Reading an interface on acylphosphatase, one mutant at a time

The surface this binder covers is a glycine-rich loop of the target and the start of the helix that follows it, with a strand and the chain's tail end close by. The target is an acylphosphatase from Verrucomicrobiota, one of a family of small enzymes that split acyl phosphates. The binder is a minibinder of 85 residues. The binding outcomes below are computed, not measured, and so are the structures.

Target sequence: MSEQKIETEVWFSGLVQGVGFRYETLKVAKGYEVTGFVENLSDGRVHLLAQGDPTETKEFVEAVGERLSDYIRDTQQQSHPCESSLGSFQIRR
Starting binder sequence: MNERNWPAADRRLFRWVRRRLEELRRRARERGDERELDIVEDMMSFLEQARDIEEFIERLREAASVNNRIVREFLEEVLEERARQ

Modelled complex:
């Protein structure tokens, strides 16, 4: 059986832009076997897309939320089967 | 950057802000300061999305309100330059 990966998308609201959020997310990602990206949205939110093993991805997303909790006012999240893995975890502009 | 849509009175300040941000970005890259680079690029994005100087300044005030020294210091520079112009 092939390894099952998931893709989790997270939308962070709050004072999340201009505070080094994407940099801190990238640092957290280095401790997890995940691929994906983090980007600023024009509506003021930060969007995180993370792909990997379900447990690894869940732990990564939780670590991001914990690390940046002082900036986050609200979080929306959804997951689905990963159709196509990206090659790395990057800040997307 | 969408400076063509800015009021003519704001364009001199817009160019000063852009030039200053480009300088800050170069310095952050030279120092290898990835956190500073991320914040400076966020401010460049604020400039790209703003329709005038007041909208840009308000976005900087919001970011500075969470005790971000880099943004707060740059906001002070912008306000000083506006007063000089």
């Amino acid at each position: 059986m092939s390894e099952q990966k998931i893709e989790t998308e997270v939308w962070f609201s709050g004072l999340v832009q201009g505070v080094g959020f994407r940099y801190e997310t990238l640092k957290v990602a280095k401790g997890y076997e995940v691929t994906g990206f983090v980007e600023n949205l024009s509506d003021g939110r930060v969007h995180l897309l993370a792909q990997g093993d379900p447990t690894e991805t869940k732990e990564f997303v939780e670590a991001v939320g914990e690390r940046l909790s002082d900036y986050i006012r609200d979080t929306q999240q959804q997951s689905h089967p990963c159709e196509s893995s990206l090659g790395s975890f990057q800040i997307r502009r | 950057m969408n400076e063509r849509n800015w009021p003519a009175a704001d364009r001199r300040l817009f160019r000063w802000v852009r030039r200053r941000l480009e300088e800050l970005r170069r310095r952050a890259r030279e120092r290898g300061d990835e956190r500073e680079l991320d914040i400076v690029e966020d401010m460049m994005s604020f400039l790209e999305q703003a329709r005038d100087i007041e909208e840009f300044i308000e976005r900087l005030r919001e970011a500075a309100s969470v005790n971000n020294r880099i943004v707060r210091e740059f906001l002070e520079e912008v306000l000083e330059e506006r007063a000089r112009q």

On the target, the loop runs through L15, Q17, G18, V19 and G20, and the helix carries F21, R22, Y23 and E24. Y71 sits in another helix and N40 in a strand. The binder meets them mostly with helix 2. There E34 and R35 lie against Y23, D38 and D42 pair with the positive charge of R22, I39 rests on G18, V19 and G20, and F46 covers Q17. Helix 3 adds R59, A63 and V66, and the loop after it adds N68. Each mutant below is built on the incumbent, the best design so far, and replaces it only if it ranks higher.

The first mutant is R59Q/S65K. Both binder residues are in helix 3: R59 hydrogen-bonds to the target's Q17, and S65 just grazes L15. Can a shorter, uncharged side chain do the work of R59 while a lysine stands at 65?

Result: the mutant ranks lower, and the incumbent stays. Its pose is too uncertain to read new contacts from. Losing the charge and length of R59 may contribute, but the two substitutions are not separated.

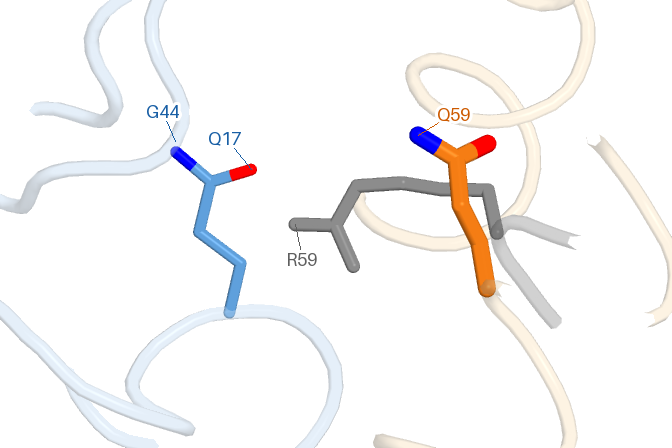
R59Q beside the target's Q17 and G44, with the old side chain in gray, the new one in orange and the target's residues in blue. In every panel, a dashed line is a polar contact in that particular model; the discussion ignores those that don't recur across predictions.

Next comes F46H/S65Y. F46, in helix 2, lies over the target's Q17, and S65 again has only a slight touch on L15. Does one ring replace another well enough?

Result: the calculation disfavors this mutant, so the incumbent is kept. The model does not settle on a trustworthy placement. Histidine is aromatic but more polar than phenylalanine, which perhaps suits this spot less well; the tyrosine may also play a part.

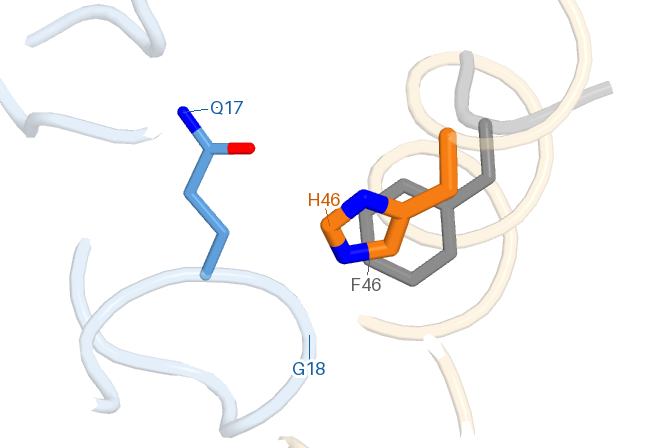
F46H beside the target's Q17 and G18.

Now E34S/F46L, both in helix 2. E34 packs against the target's Y23, and F46 covers Q17. What happens when the first side chain is cut short and the second loses its ring but stays greasy?

Result: the mutant scores far below the incumbent, which remains in place. No reliable contacts can be read. Both new side chains are smaller, so lost contact area is a likely reason, though the shares of the two are unknown.

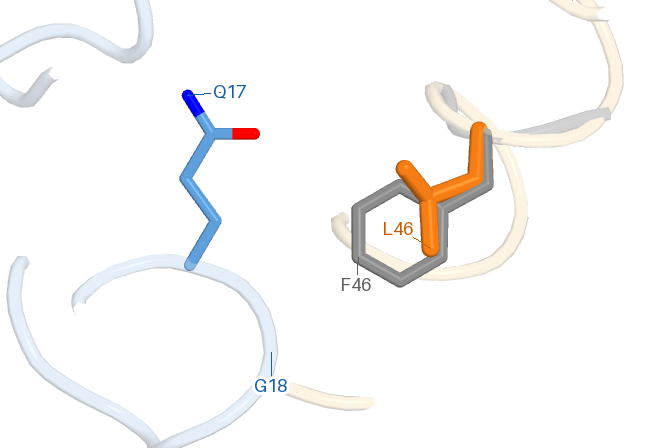
F46L, laid onto the earlier design's pose, beside the target's Q17 and G18.

Q49N stands alone. Q49, toward the end of helix 2, rests on the target's S42. Does trimming it by one carbon matter?

Result: predicted binding is about the same, and the incumbent is not replaced. N49 keeps no lasting contact with the target, which suggests that the touch on S42 counts for little.

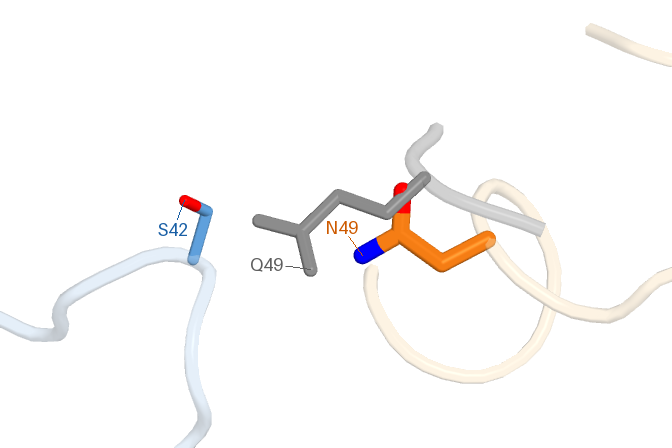
Q49N beside the target's S42.

In R27E/V66R, R27 sits in helix 1 without steady contact with the target, while V66 in helix 3 packs on the target's L15 and Y71. Would a long charged side chain be welcome where the valine is?

Result: this is a poorer predicted binder, and the incumbent holds. The interface is not modelled confidently. A charge placed against L15 probably suits the site badly, although R27E came along too.

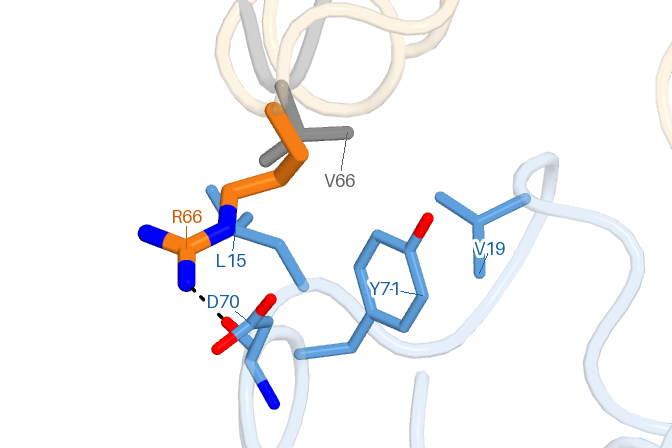
V66R beside the target's L15, V19, D70 and Y71.

R35W/F46L changes helix 2 twice. R35 packs on the target's Y23, and F46 on Q17. Might a large ring at 35 make up for a lost ring at 46?

Result: the mutant ranks far lower, and nothing is carried forward. Its pose is unclear. Tryptophan's bulk or the missing ring at 46 could be to blame, and this mutant cannot say which.

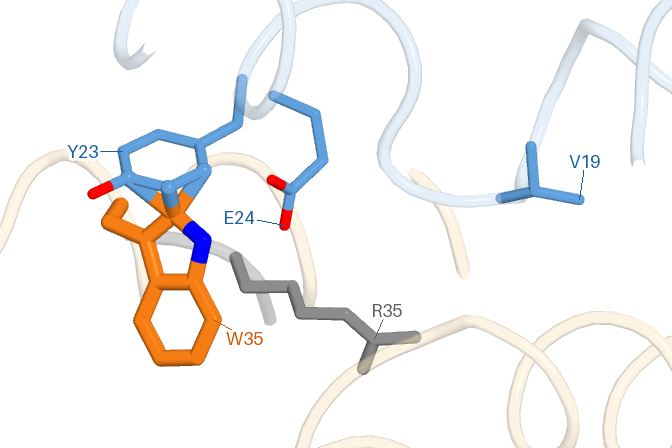
R35W beside the target's V19, Y23 and E24.

F46A tests that position by itself. The phenylalanine lies against the target's Q17; alanine leaves only a stub. How much rests on this one side chain?

Result: a great deal, by the calculation, which strongly disfavors the mutant. The incumbent keeps F46. The model loses its confident placement, and the likely reason is the loss of a large nonpolar surface.

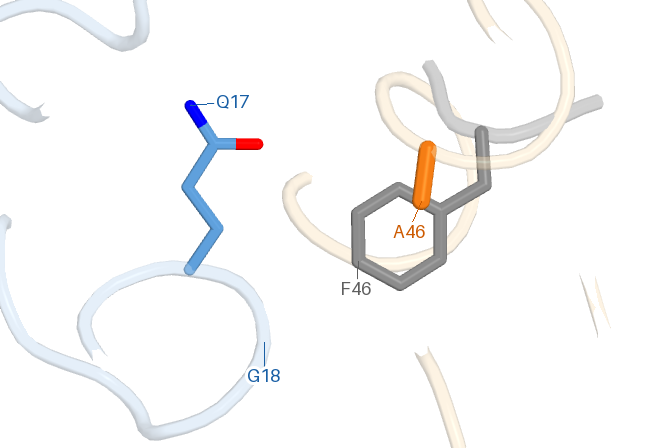
F46A beside the target's Q17 and G18.

R35E/I39H works on neighboring turns of helix 2. R35 packs on the target's Y23, and I39 covers G18, V19 and G20. Can the site accept a reversed charge at the first position and a polar ring at the second?

Result: predicted binding is far weaker, and the incumbent stays. There is no dependable pose to inspect. A more polar side chain over V19 and the glycines is a plausible cause, but the charge reversal is mixed in.

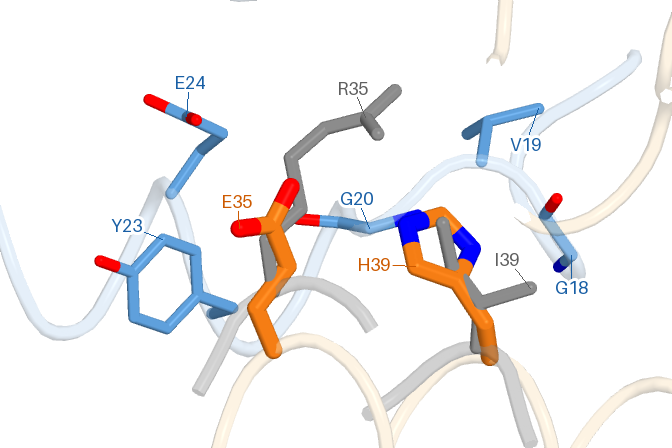
I39H and R35E beside the target's G18, V19, G20, Y23 and E24.

Then D42M/Q49K. D42, in helix 2, forms a salt bridge with the target's R22 and hydrogen bonds to N40 and the backbone of G18, and also packs on G18. Q49 rests on S42. What if the acid becomes a greasy chain of greater length?

Result: the mutant falls far below the incumbent, which is retained. The model gives no clear interface. Methionine has no charge to offer R22, which probably hurts, though Q49K may add to the drop.

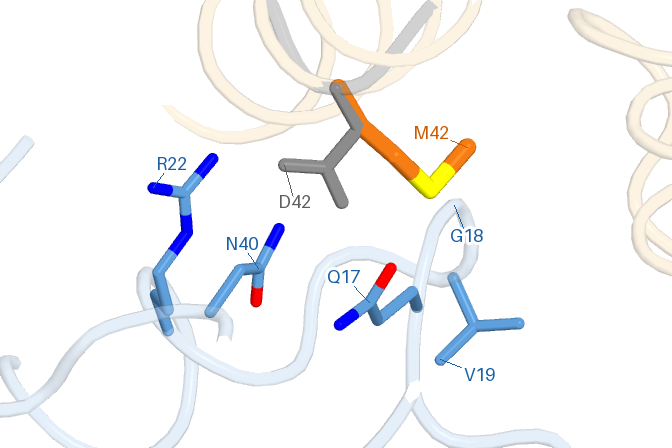
D42M, laid onto the earlier design's pose, beside the target's Q17, G18, V19, R22 and N40.

R35F/N68T pairs helix 2 with the loop after helix 3. R35 packs on the target's Y23, and N68 hydrogen-bonds to the backbone of G18. Is the arginine's charge needed, and the asparagine's polar group?

Result: the mutant and the incumbent come out about level, so the incumbent stays. F35 still packs on Y23 and adds G20, while T68 only brushes G18 and V19. E62 gains L15, and I39 gives up G20. Gains and losses may roughly cancel.

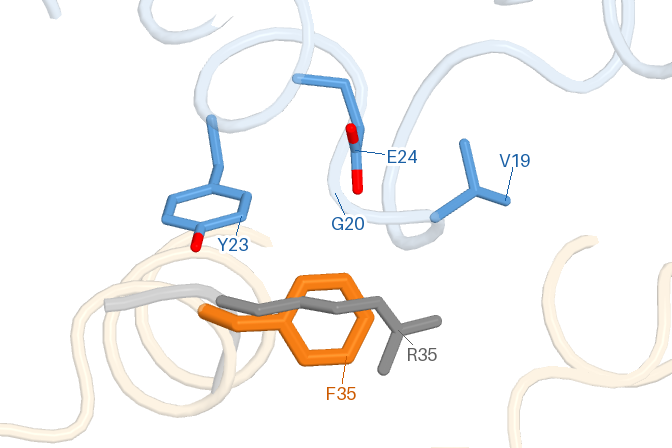
R35F beside the target's V19, G20, Y23 and E24.

N2G/N68V returns to that loop. N2, near the start of the binder, has no steady contact with the target; N68 hydrogen-bonds to the backbone of G18. Is a greasy side chain worth more here than a hydrogen bond?

Result: the mutant ranks far higher and becomes the incumbent, carrying G2 and V68 forward. V68 now packs on the target's V19, a match of nonpolar side chains that may explain the gain. G2 still touches nothing steadily, but its effect was not tested alone.

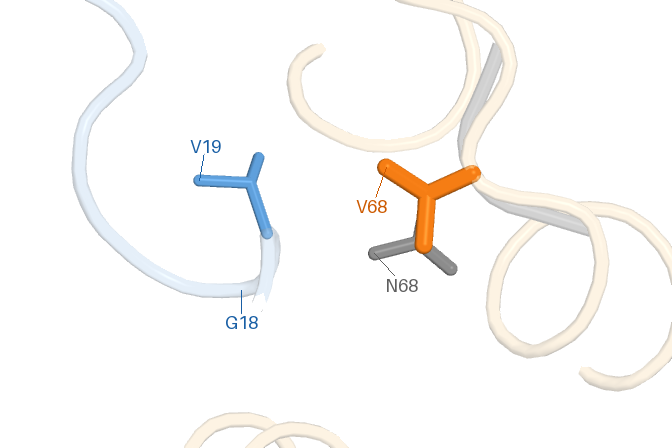
N68V beside the target's G18 and V19.

D38E/V66A builds on that. D38, in helix 2, packs on the target's Y23, hydrogen-bonds to its backbone and forms a salt bridge with R22. V66, in helix 3, packs on L15 and Y71. Does a longer acid help, and can the valine shrink?

Result: this mutant is favored by the calculation and is the new incumbent, with E38 and A66 kept. E38 holds the salt bridge, packs on G20, R22 and Y23, and hydrogen-bonds to the backbone of F21, R22 and Y23. A66 still meets L15 and Y71. The same charge on a longer chain likely helps, but the credit cannot be divided.

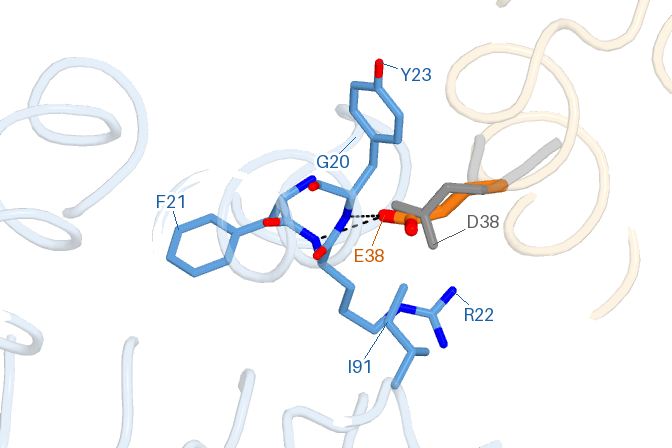
D38E beside the target's G20, F21, R22, Y23 and I91.

A63I is a single change in helix 3, where A63 packs on the target's G18. Is there room for a larger greasy side chain?

Result: predicted binding is stronger, and I63 joins the incumbent. It packs on L15 as well as G18. R59 loses its hydrogen bond to Q17 and A66 its contact with L15, yet the design still gains, probably through the added nonpolar contact.

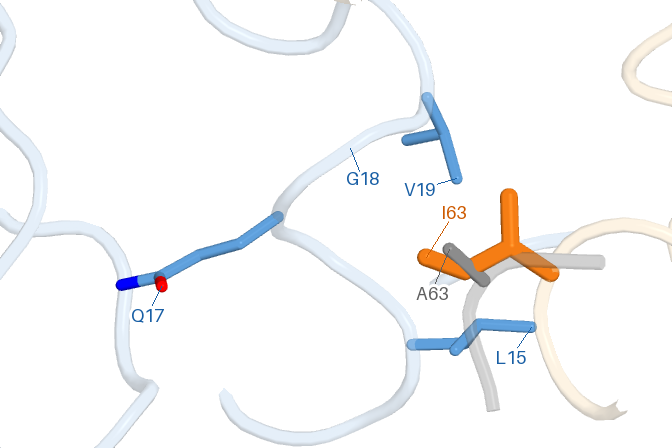
A63I beside the target's L15, Q17, G18 and V19.

I39N/V71Y follows. I39 packs on the target's G18, V19 and G20; V71, in helix 4, barely reaches G18. Could a polar group at 39 and a ring at 71 find new partners?

Result: they do, yet the mutant ranks far lower and the incumbent stays. N39 hydrogen-bonds to the backbone of G20 but packs only on V19. Y71 packs on G18, R35 reaches E24 and R59 regains Q17. Lost nonpolar cover at 39 may outweigh all this, with V71Y's share unknown.

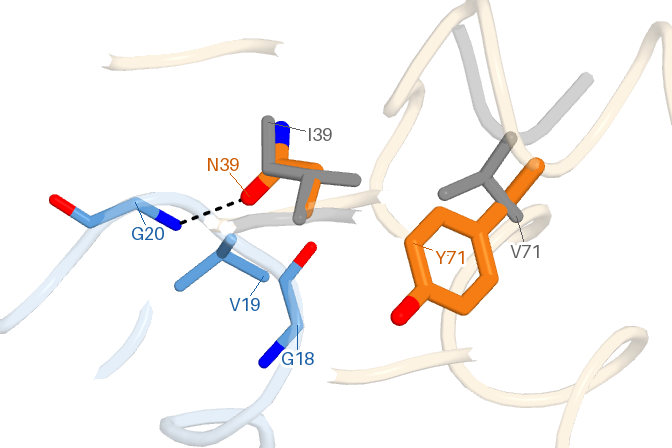
I39N and V71Y beside the target's G18, V19 and G20.

E62R/I63M alters adjacent residues in helix 3. E62 only skims the target's L15, while I63 packs on L15 and G18. Does a flexible methionine serve as well as isoleucine, with the charge next to it reversed?

Result: the mutant is a far poorer predicted binder, and the incumbent is unchanged. R62 now packs on L15, but M63 keeps only G18. These modest shifts do not explain so large a fall.

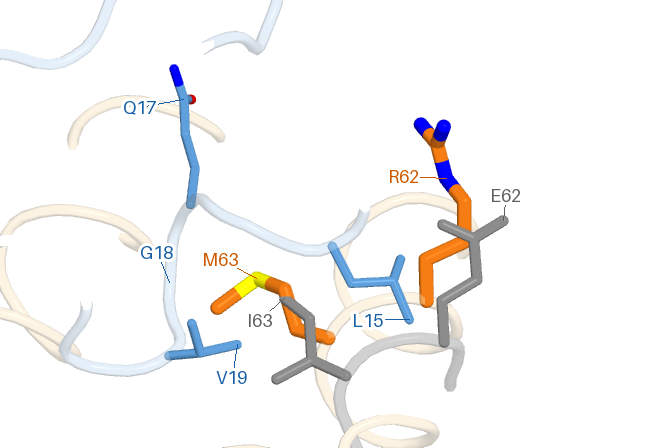
I63M and E62R beside the target's L15, Q17, G18 and V19.

E62F/V71Q puts a ring at 62, where the glutamate has a faint contact with L15, and a polar side chain at 71, where the valine has one with G18. Do two light touches become firm ones?

Result: both do, but the mutant still scores far below the incumbent, which is kept. F62 packs on L15, and Q71 hydrogen-bonds to the backbone of G18. The contacts do not account for the loss.

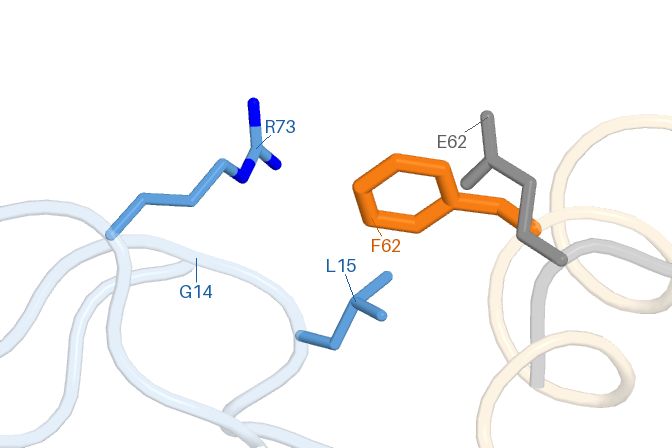
E62F beside the target's G14, L15 and R73.

D42S changes one residue. D42 has its salt bridge with the target's R22, its hydrogen bonds to N40 and the backbone of G18, and its packing on G18. Is a small polar group enough?

Result: the calculation strongly disfavors it, and D42 stays. S42 hydrogen-bonds to R22 and N40 but loses G18. It carries no charge to answer R22, which is the likely reason.

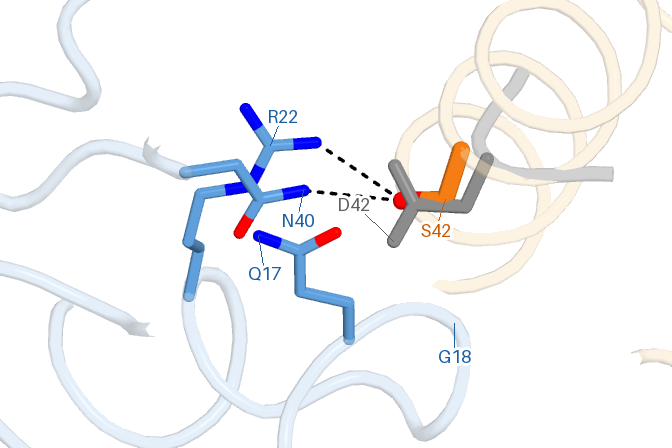
D42S beside the target's Q17, G18, R22 and N40.

The overall best is therefore the A63I mutant, which carries N2G, D38E, A63I, V66A and N68V together and ranks far higher than the starting design.

Final binder sequence: MGERNWPAADRRLFRWVRRRLEELRRRARERGDERELEIVEDMMSFLEQARDIEEFIERLREIASANVRIVREFLEEVLEERARQ

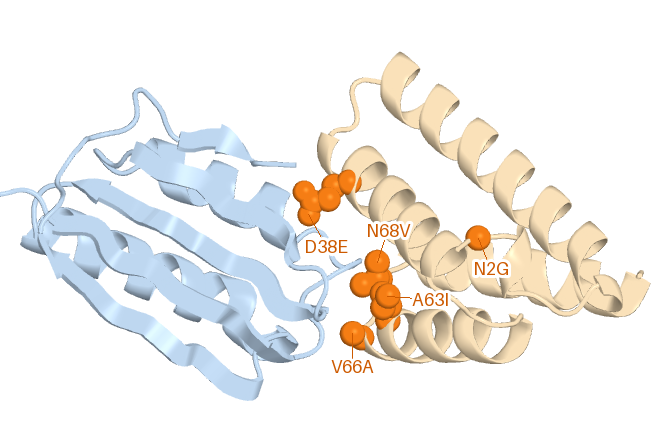
The whole final complex, with the target in pale blue, the binder in pale orange and the side chains that differ from the start as orange spheres.

What does this target want from a binder? The predictions favor acids facing R22. D42 has the firmest support, since serine alone costs a great deal there. At 38 an acid is present throughout, and the longer glutamate arrived in a gain shared with V66A.

Over Q17, they favor a large aromatic, nonpolar side chain at 46: alanine alone fails badly in the calculation, and leucine and histidine did poorly in company. Over the glycines and V19, isoleucine at 39 looks best kept, as both polar replacements ranked far lower, each alongside another change.

Around L15, G18 and V19, compact greasy side chains do well. Isoleucine at 63 is a gain on its own, and valine at 68 came with a large one, shared with N2G. At 66, alanine fits a better design and arginine a worse one, each with a partner change.

Some positions look more tolerant. Q49 can become asparagine at little predicted cost, and phenylalanine at 35 held level alongside N68T.

What to avoid, then, is removing the charge at 42, shrinking the ring at 46 or putting polar groups at 39. Changes at 62 and 71 also call for caution, since every mutant containing one ranked far lower, though never with that change alone. Those mutants teach a last point: a new contact in the model does not by itself make a better predicted binder.